# A nanobody against the molybdopterin synthase sulfur carrier subunit

The target is a bacterial molybdopterin synthase sulfur carrier subunit: MAIVFIPYVLRKYCDNKSIVEINASNLGELIENLKKLYPGTKAHIIEDGAIKPGVAAVVNHTTTTKGLLEKIDQDSEIHFINAVSGGIS

The starting nanobody, numbered sequentially along its chain: QVQLVESGGGPVEAGGSLRLSCAASGRIVNRVDTAWFRQAPGKEREFLSVLWRKDGSTSIADSVKGRFTMSRDPAKITVYLQMNGLKPEDTAVYYCAALTPIYRSSYYDIEDVLDWGQGTQVTVSS

Here is the predicted structure of the unmutated complex.
């Protein structure tokens, strides 16, 4: 199963878990299966059928270039991070 | 989850040394960074050191630099905190922590602690 490292801001939607294991063959399926386990998670990752602006999906230490079609295998590591840096203080 | 068990704490005289151990286990133990924190009575948890799995390097907080060093036994997936020149103000509960392993060239965010150990007490007497 792929390993999803839940960012701090999403853990309240995941029963305060920091790590969730998901069975999926691509990123789109992974996010859908995450929503099935923890309702509310998909809305913070997906907008209009694509990864939200300002969210970066990282698969095996590489920011995805194929979006929801990015391949996932049983040893994949997935992060969802805020792609907008902190900006102006 | 990563299960973390600290050991090696106890009483020690000022100027003395201790070596703390953190035994890590779990399915993802090889996929996380490992860190040491401490919490003195009445204070907030303080970051001490991290061992970065990407290259095996360590970072040490300025407050203990030169006195504390972090190391690893790769055969046992055990990390150590060597504490020298101990002072009464080092009295605290020492925690091992698993950190989310995200590789960012510009910053480190320790708010991403995945799991904490239960802690081991270090008491430094004068």
């Amino acid at each position: 199963m792929a390993i999803v490292f839940i960012p701090y801001v999403l853990r309240k939607y995941c029963d305060n878990k920091s790590i969730v294991e998901i069975n999926a063959s691509n990123l789109g399926e992974l996010i859908e299966n995450l929503k099935k386990l923890y309702p509310g998670t998909k809305a913070h990752i997906i907008e209009d059928g694509a990864i939200k602006p300002g969210v970066a999906a990282v698969v095996n230490h590489t920011t995805t270039t194929k979006g929801l079609l990015e391949k996932i295998d049983q040893d994949s590591e997935i992060h969802f991070i805020n792609a907008v840096s902190g900006g102006i203080s | 989850q990563v299960q973390l068990v600290e050991s090696g704490g106890g009483p020690v005289e000022a100027g003395g040394s201790l070596r703390l151990s953190c035994a890590a286990s779990g399915r993802i133990v090889n996929r996380v960074d490992t860190a040491w924190f401490r919490q003195a009575p009445g204070k907030e948890r303080e970051f001490l050191s991290v061992l970065w799995r990407k290259d095996g390097s360590t970072s040490i907080a300025d407050s203990v630099k030169g006195r504390f060093t972090m190391s690893r036994d790769p055969a046992k997936i055990t990390v150590y905190l060597q504490m020298n020149g101990l002072k009464p103000e080092d009295t605290a509960v020492y925690y091992c922590a698993a950190l989310t392993p995200i590789y960012r060239s510009s910053y480190y965010d320790i708010e991403d602690v995945l799991d904490w150990g239960q802690g081991t007490q270090v008491t430094v007497s004068s």

Every structure and binding outcome here is a computed prediction, and none has been measured experimentally.

## 1. Position 31

The first design puts serine in place of the nanobody's Arg31, in CDR1. Its parent, the starting sequence, has no reliable placement on the target, so the arginine has no known partners. The design underperforms in silico. It is just as uncertainly placed, leaving no contacts to explain the drop.

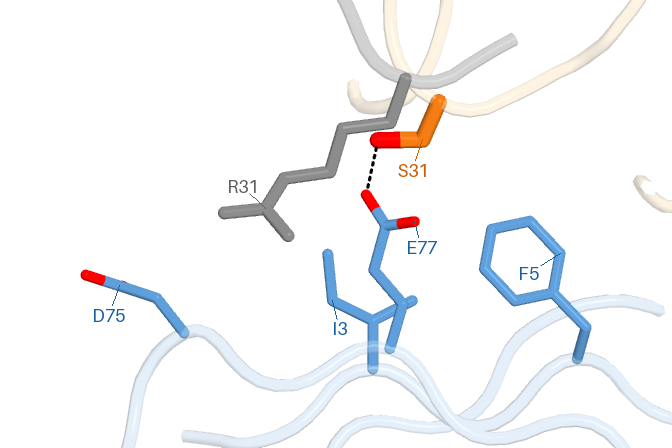
Serine in place of Arg31 with target Ile3, Phe5, Asp75 and Glu77, showing the old side chain in gray, the new in orange and target residues in blue. In every panel, a dashed line is a polar contact in that particular model; the description keeps to bonds found in a majority of the models.

## 2. Positions 100 and 104

In CDR3, glycine goes in place of Thr100 and tyrosine in place of Arg104, neither of which has dependable contacts. The calculation disfavors the pair. The binding position remains unresolved, and neither mutation can be singled out.

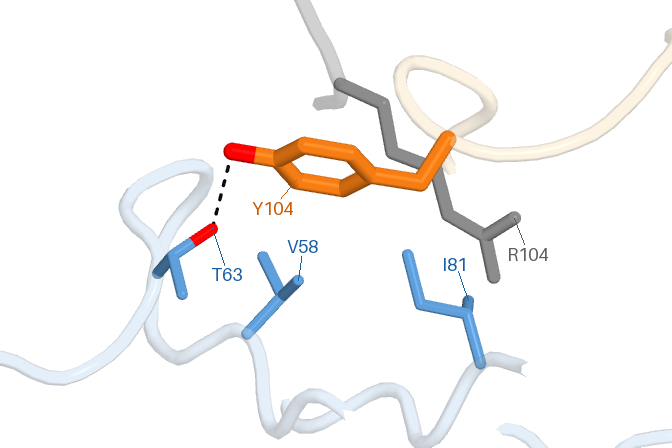
Tyrosine in place of Arg104 with target Val58, Thr63 and Ile81, the old binder overlaid on the new pose.

## 3. Positions 31 and 113

Still on the unplaced starting sequence, this design has tryptophan in place of Arg31 and threonine in place of CDR3's Val113. By the model, it is less likely to bind. Again no trustworthy interface emerges to suggest why.

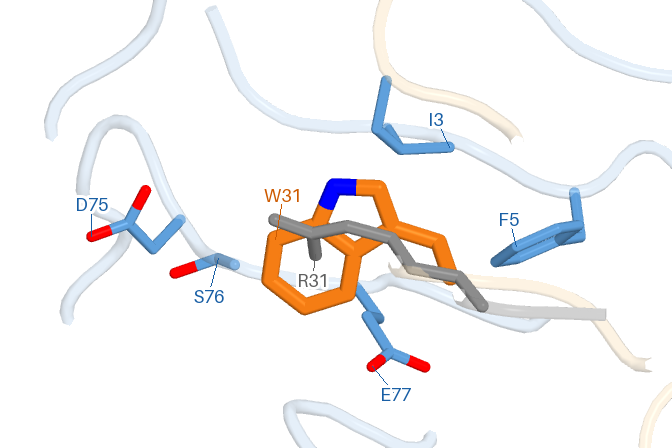
Tryptophan in place of Arg31 with target Ile3, Phe5, Asp75 and Glu77.

## 4. Positions 28 and 101

Phenylalanine goes in place of Ile28 in CDR1, and arginine in place of Pro101 in CDR3. Neither old residue has established partners. The design outperforms the start by a wide margin in silico and becomes the parent.

Phe28 lies against the target's Ile3, Ile19 and Glu21, while the backbone of Arg101 hydrogen-bonds to target His61. An aromatic ring suits this largely nonpolar patch of strands, and replacing proline frees a backbone NH. Either or both could help settle the pose.

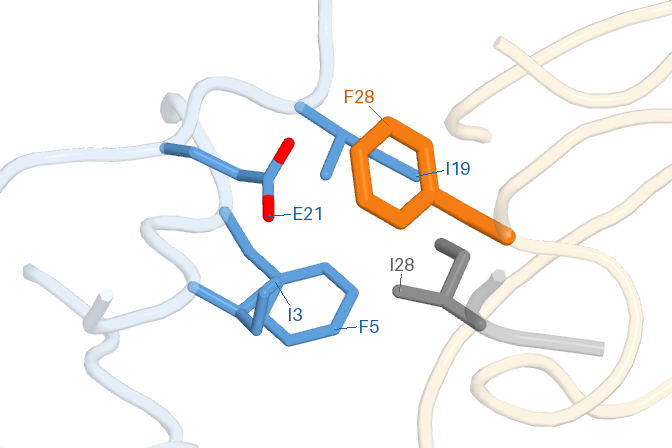
Phenylalanine in place of Ile28 with target Ile3, Phe5, Ile19 and Glu21.

## 5. Position 102

Next comes aspartate in place of Ile102, a CDR3 residue resting on the target's His79 and Ile81. This design is disfavored by the calculation. Asp102 hydrogen-bonds to target His61, but the isoleucine's packing is gone, as is Arg101's backbone bond to that histidine. A charged group probably substitutes poorly for nonpolar contact here.

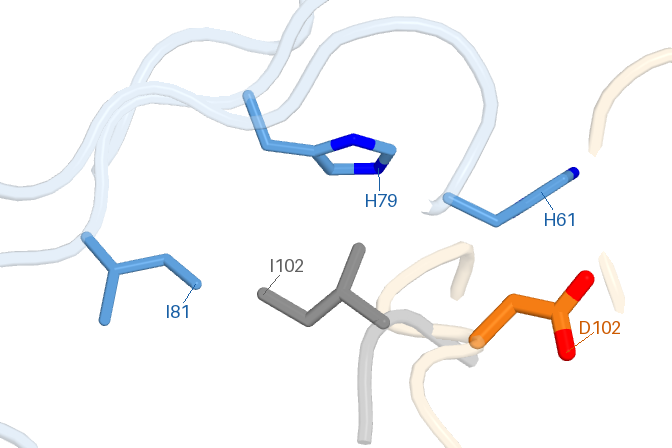
Aspartate in place of Ile102 with target His61, His79 and Ile81.

## 6. Position 100

The mutation is proline in place of Thr100, which contacts target Phe5 and hydrogen-bonds to target His79. The model finds the design more likely to bind, and it becomes the parent.

Pro100 only grazes His79. Elsewhere, binder Arg101 gains a salt bridge to target Glu77, while binder Arg31 loses one to target Asp75. Since direct contact shrinks, the benefit may come from proline restraining the loop in a useful shape.

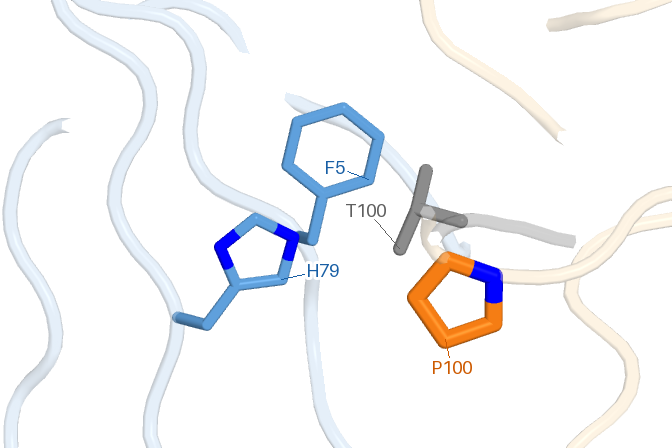
Proline in place of Thr100 with target Phe5 and His79.

## 7. Position 111

Here arginine stands in place of Glu111, a CDR3 residue leaning on Tyr8 in a target helix. The prediction is essentially unchanged, so the parent stays. Arg111 also leans on Tyr8, although the framework's Gln1 loses a hydrogen bond to target Ser18. Tolerance of a charge reversal suggests that the contact relies on the side chain's carbon stem.

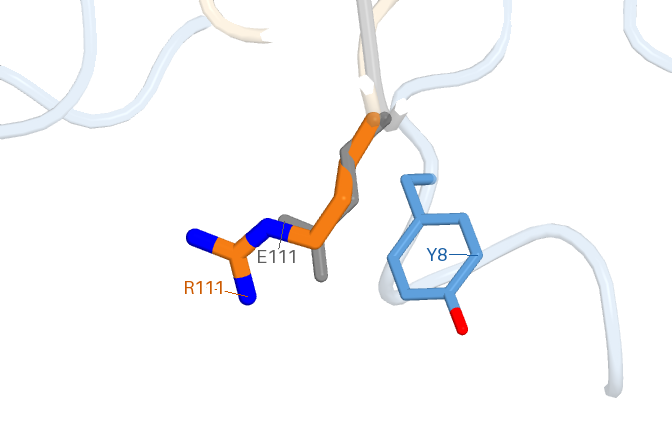
Arginine in place of Glu111 with target Tyr8.

## 8. Positions 29, 102 and 111

This design combines alanine in place of Val29, valine in place of Ile102 and arginine in place of Glu111. In the parent, CDR1's Val29 has no lasting target contact, Ile102 meets target His79 and Ile81, and Glu111 meets target Tyr8. The calculation favors the combination, and all three mutations carry forward.

Ala29 still has no steady partner, Arg111 keeps Tyr8, and Val102 sits against target Val58 and His79. Because Arg111 alone made little difference, the gain probably involves the other two. The smaller valine may fit these strands more snugly, but its effect is not isolated.

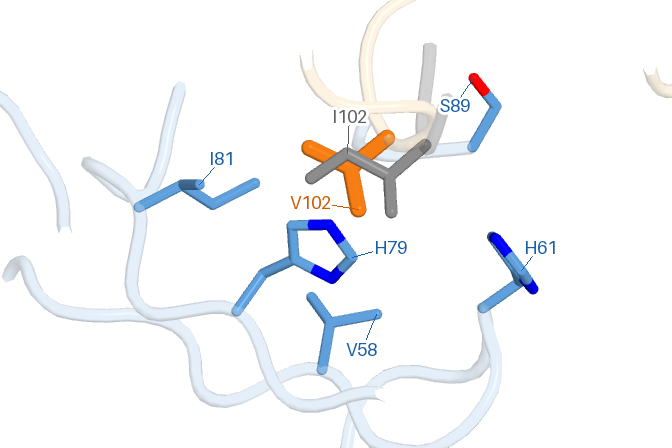
Valine in place of Ile102 with target Val58, His61, His79 and Ile81.

## 9. Position 31

Lysine goes in place of Arg31, which touches target Ile3, hydrogen-bonds to the backbone of target Asp75 and forms a salt bridge with target Glu77. The design ties with the parent in silico and is not kept. Lys31 gives up the Asp75 bond but preserves the other interactions, so a long, positive side chain seems sufficient.

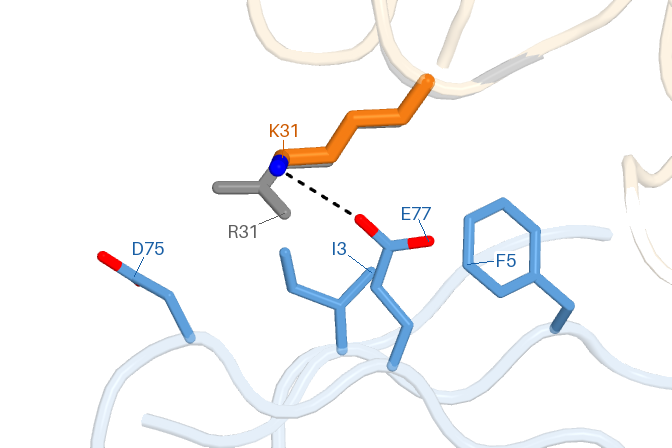
Lysine in place of Arg31 with target Ile3, Phe5, Asp75 and Glu77.

## 10. Positions 102 and 104

The mutations are threonine in place of Val102, which contacts target Val58 and His79, and proline in place of Arg104, which brushes target Ser89. By the model, binding becomes much less likely.

Thr102 touches target His61 and His79 and hydrogen-bonds to the latter, but leaves Val58. Pro104 skims target Ile81, and binder Tyr107 reaches target Gly86. A hydroxyl at a nonpolar site, a proline constraining the loop, or both could be responsible.

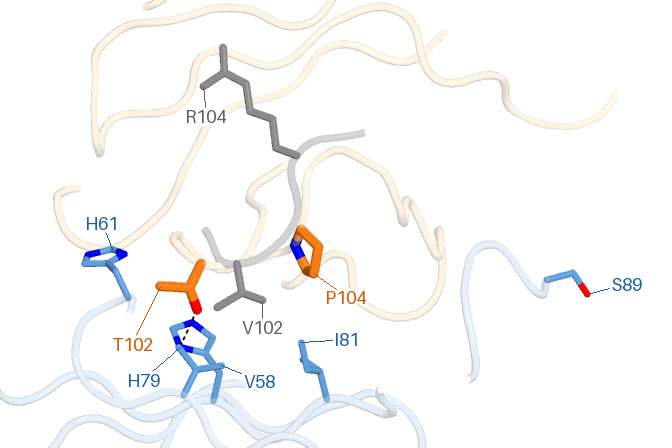
Threonine in place of Val102 and proline in place of Arg104 with target Val58, His61, His79, Ile81 and Ser89.

## 11. Positions 111 and 114

Glutamine goes in place of Arg111, the neighbor of target Tyr8, and threonine in place of Leu114. This CDR3 leucine nestles against target Phe5 and Ser18, and its backbone hydrogen-bonds to Ser18. The calculation strongly disfavors the design.

Gln111 retains Tyr8, and binder Arg101 gains a backbone bond to target His61. Thr114 holds on to Ser18 but loses Phe5. Position 111 has already tolerated a charge reversal, making the shorter, more polar residue at 114 the likelier cause.

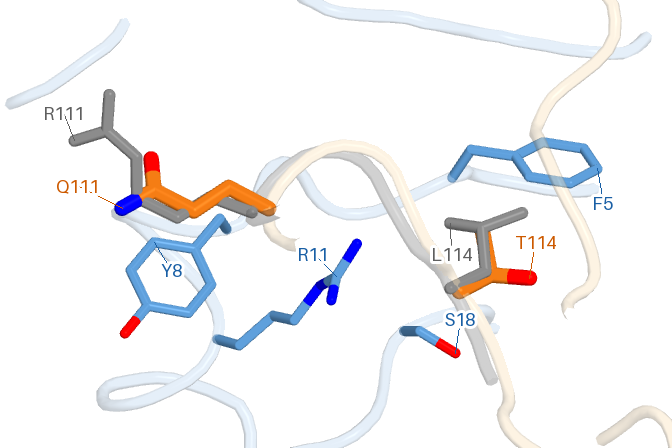
Threonine in place of Leu114 and glutamine in place of Arg111 with target Phe5, Tyr8, Arg11 and Ser18.

## 12. Positions 100, 101 and 102

This design has aspartate in place of Pro100, proline in place of Arg101 and leucine in place of Val102. On the target, Pro100 lightly touches His79, Arg101 contacts His61 and pairs with Glu77, and Val102 meets Val58 and His79. The design underperforms in silico.

Asp100 reaches Phe5 and hydrogen-bonds to His79, Pro101 rests on Phe5, and Leu102 lies against His61 and His79. The new contacts apparently fail to offset losing the salt bridge and Val58, though the three effects cannot be separated.

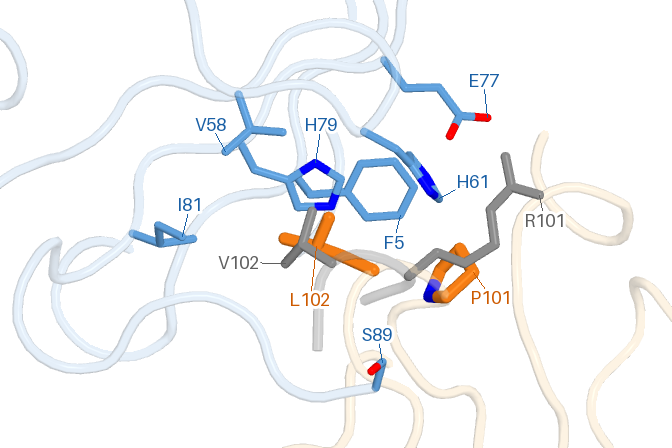
Leucine in place of Val102 and proline in place of Arg101 with target Phe5, Val58, His61, Glu77 and His79.

## 13. Positions 28, 111 and 114

Asparagine goes in place of Phe28, lysine in place of Arg111 and valine in place of Leu114. The old residues cover target Ile3, Ile19 and Glu21 (from 28), Tyr8 (from 111), and Phe5 and Ser18 (from 114). The model rates binding far less likely.

Asn28 hardly reaches the ring's former partners, while Lys111 keeps Tyr8. Val114 touches target Phe5 and Ile19 and retains the backbone bond to Ser18. Binder Tyr103 and Arg104 gain contact with target Gly87 and Ser89, respectively. Losing the aromatic cover is a plausible cause, and valine's different shape may add to it.

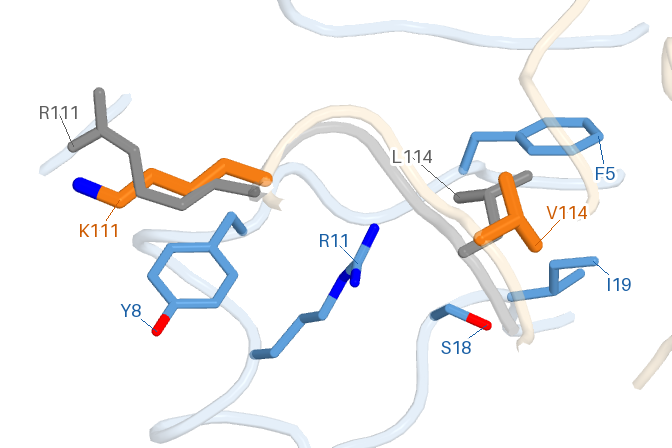
Valine in place of Leu114 and lysine in place of Arg111 with target Phe5, Tyr8, Ser18 and Ile19.

## 14. Position 102

The sole mutation is tyrosine in place of Val102, beside target Val58 and His79. The result is disfavored by the calculation. The nanobody shifts, and Tyr102 meets target His79 and Ile81 without reaching Val58. The ring is probably too bulky for the space valine occupies.

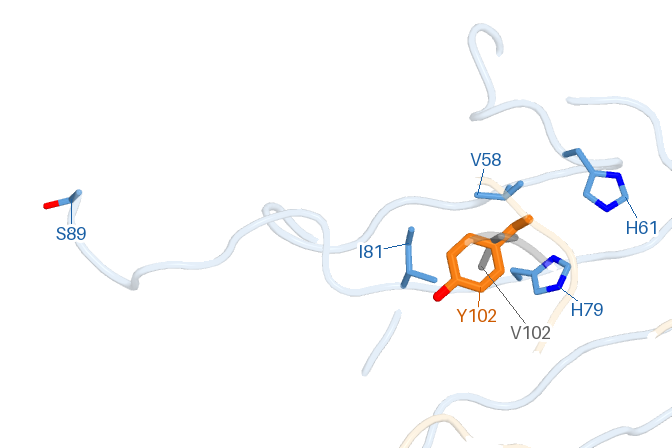
Tyrosine in place of Val102 with target Val58, His61, His79 and Ile81.

## 15. Positions 28 and 111

Two starting residues return: isoleucine in place of Phe28, which spans target Ile3, Ile19 and Glu21, and glutamate in place of Arg111, which touches target Tyr8. In silico, the design underperforms badly.

Ile28 keeps both target isoleucines but misses Glu21, and Glu111 keeps Tyr8. Glutamate and arginine were about equal at 111 in design 7, so suspicion falls on position 28. Being hydrophobic seems insufficient there without the ring's broad face.

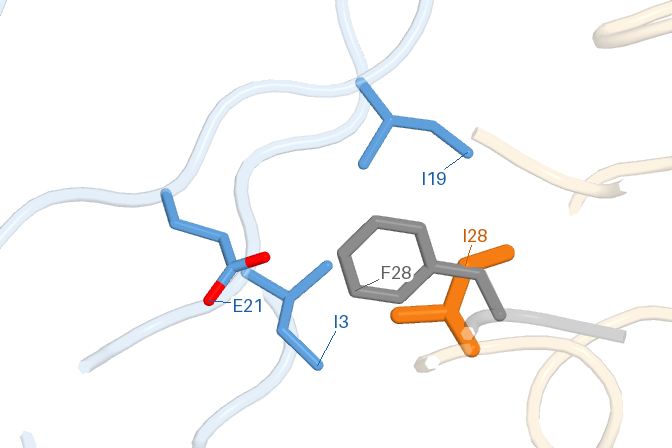
Isoleucine in place of Phe28 with target Ile3, Ile19 and Glu21.

## 16. Positions 27 and 114

Lysine goes in place of Arg27, a CDR1 residue salt-bridged to target Glu21, and tryptophan in place of Leu114, which lies on target Phe5 and Ser18. This pair is heavily disfavored by the calculation.

Lys27 finds no steady partner. Trp114 contacts target Phe5, Ser18 and Ile19, with hydrogen bonds to target Arg11 and Ser18, but the pose moves. Binder Arg101 gains its backbone bond to target His61, while Phe28, Arg31 and Arg111 lose their contacts with target Glu21, Ile3 and Tyr8, respectively. The large indole may push the nanobody out of register, compounding the lost salt bridge.

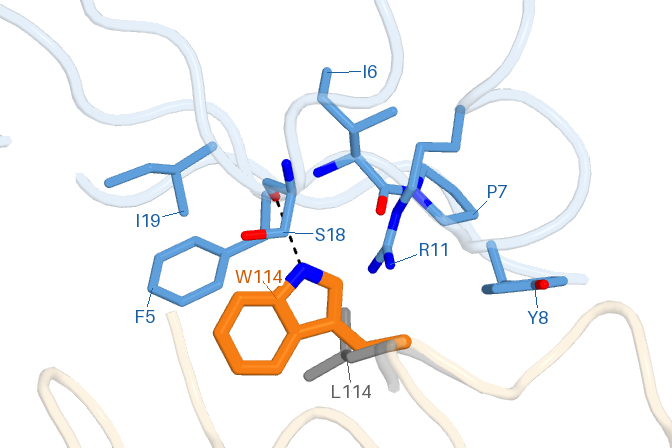
Tryptophan in place of Leu114 with target Phe5, Arg11, Ser18 and Ile19, the old binder overlaid on the new pose.

## 17. Positions 100 and 114

This design has threonine in place of Pro100, which grazes target His79, and serine in place of Leu114, the partner of target Phe5 and Ser18. It is much less likely to bind, by the model.

In a shifted pose, Thr100 touches target Phe5 and Ile19 and hydrogen-bonds to target Arg11 and His79, while Ser114 scarcely meets the surface. Binder Arg31 trades target Ile3 for a salt bridge to Asp75, binder Arg53 replaces Arg101 as the partner of target Glu77, and Val102 gains target His61. Threonine already trailed proline at 100, and removing leucine's bulk probably deepens the loss.

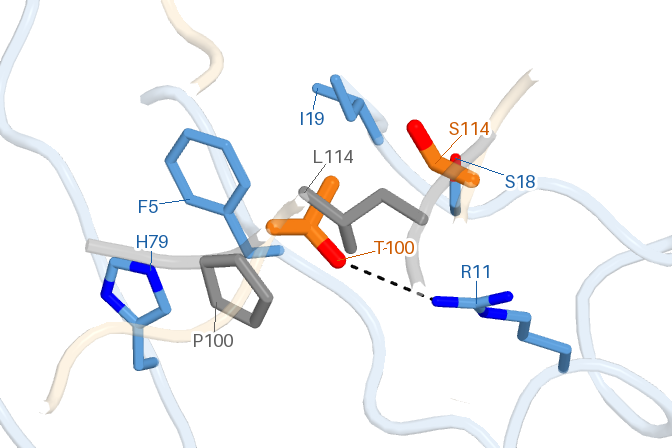
Threonine in place of Pro100 and serine in place of Leu114 with target Phe5, Arg11, Ser18, Ile19 and His79.

## 18. Positions 103 and 107

In CDR3, glycine goes in place of Tyr103 and serine in place of Tyr107. Neither tyrosine touches the target consistently. The design outperforms the parent in silico and takes over that role.

The new residues also lack steady contacts, but Arg101 gains its backbone bond to target His61. That bond appeared in disfavored designs too, so contacts alone do not explain the gain. Shedding the rings may let the loop settle more easily.

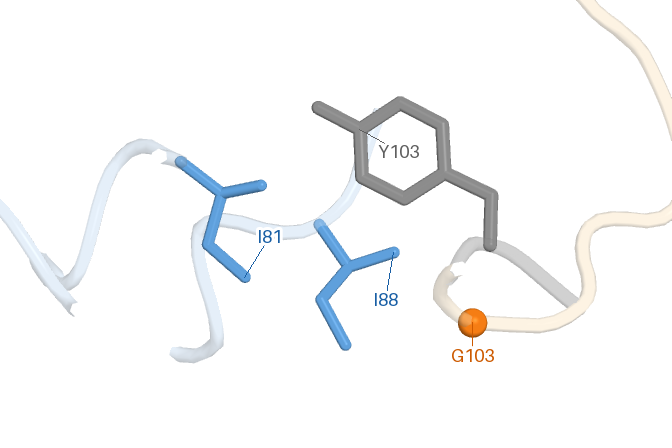
Glycine in place of Tyr103 with target Ile81 and Ile88.

## 19. Positions 102 and 114

Isoleucine goes in place of Val102, now touching target Val58, His79 and Ile81, and asparagine in place of Leu114, still against target Phe5 and Ser18. The calculation disfavors the design by a large margin.

Ile102 keeps only His79. Asn114 touches and hydrogen-bonds to Ser18 but loses Phe5. Both mutations give up nonpolar contact, which the polar bonding apparently cannot replace.

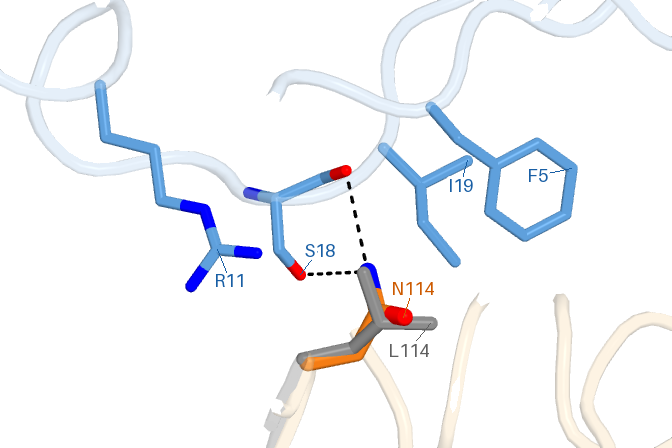
Asparagine in place of Leu114 with target Phe5, Arg11, Ser18 and Ile19.

## What the target wants from a binder

The best overall is design 18, which far outperforms the start in silico and has a confidently predicted interface. It carries Phe28, Ala29, Pro100, Arg101, Val102, Gly103, Ser107 and Arg111.

Its sequence is: QVQLVESGGGPVEAGGSLRLSCAASGRFANRVDTAWFRQAPGKEREFLSVLWRKDGSTSIADSVKGRFTMSRDPAKITVYLQMNGLKPEDTAVYYCAALPRVGRSSSYDIRDVLDWGQGTQVTVSS

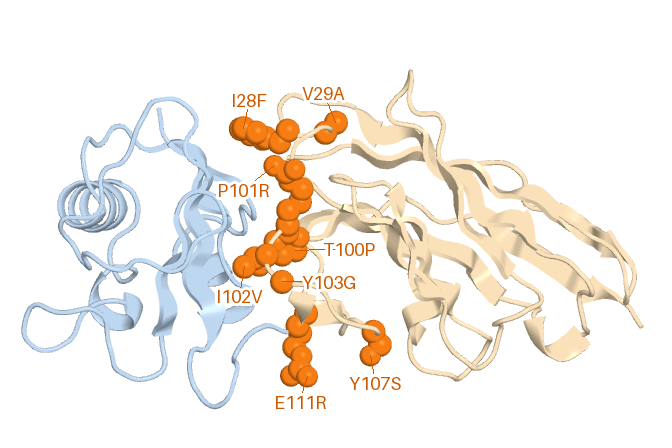
The final complex, with the target pale blue, the binder pale orange and side chains that differ from the start as orange spheres.

The predictions favor well-fitted nonpolar side chains at three binder positions: phenylalanine at 28 over target Ile3, Ile19 and Glu21; valine at 102 against target Val58, His79 and Ile81; and leucine at 114 on target Phe5 and Ser18. Every design replacing Leu114 does far worse, although each carries other mutations too.

Around these, the favored design pairs positive residues with target acids: Arg27 with Glu21, and Arg31 and Arg101 with Glu77. Lysine serves about as well at 31. Binder Gln1 and Asp115 hydrogen-bond to target Ser18, while the backbones of Arg101, Val113 and Leu114 bond to target His61, Arg11 and Ser18, respectively. Position 111 appears to accept a long side chain of either charge against target Tyr8. Proline at 100 and small residues at 103 and 107 together are also favored, perhaps for loop shape.

The calculations argue against polar replacements at 28, 102 and 114, against shrinking 28 or 114, and against bulky rings at 102 or 114. Extra hydrogen bonds do not make up for a poor fit at these sites.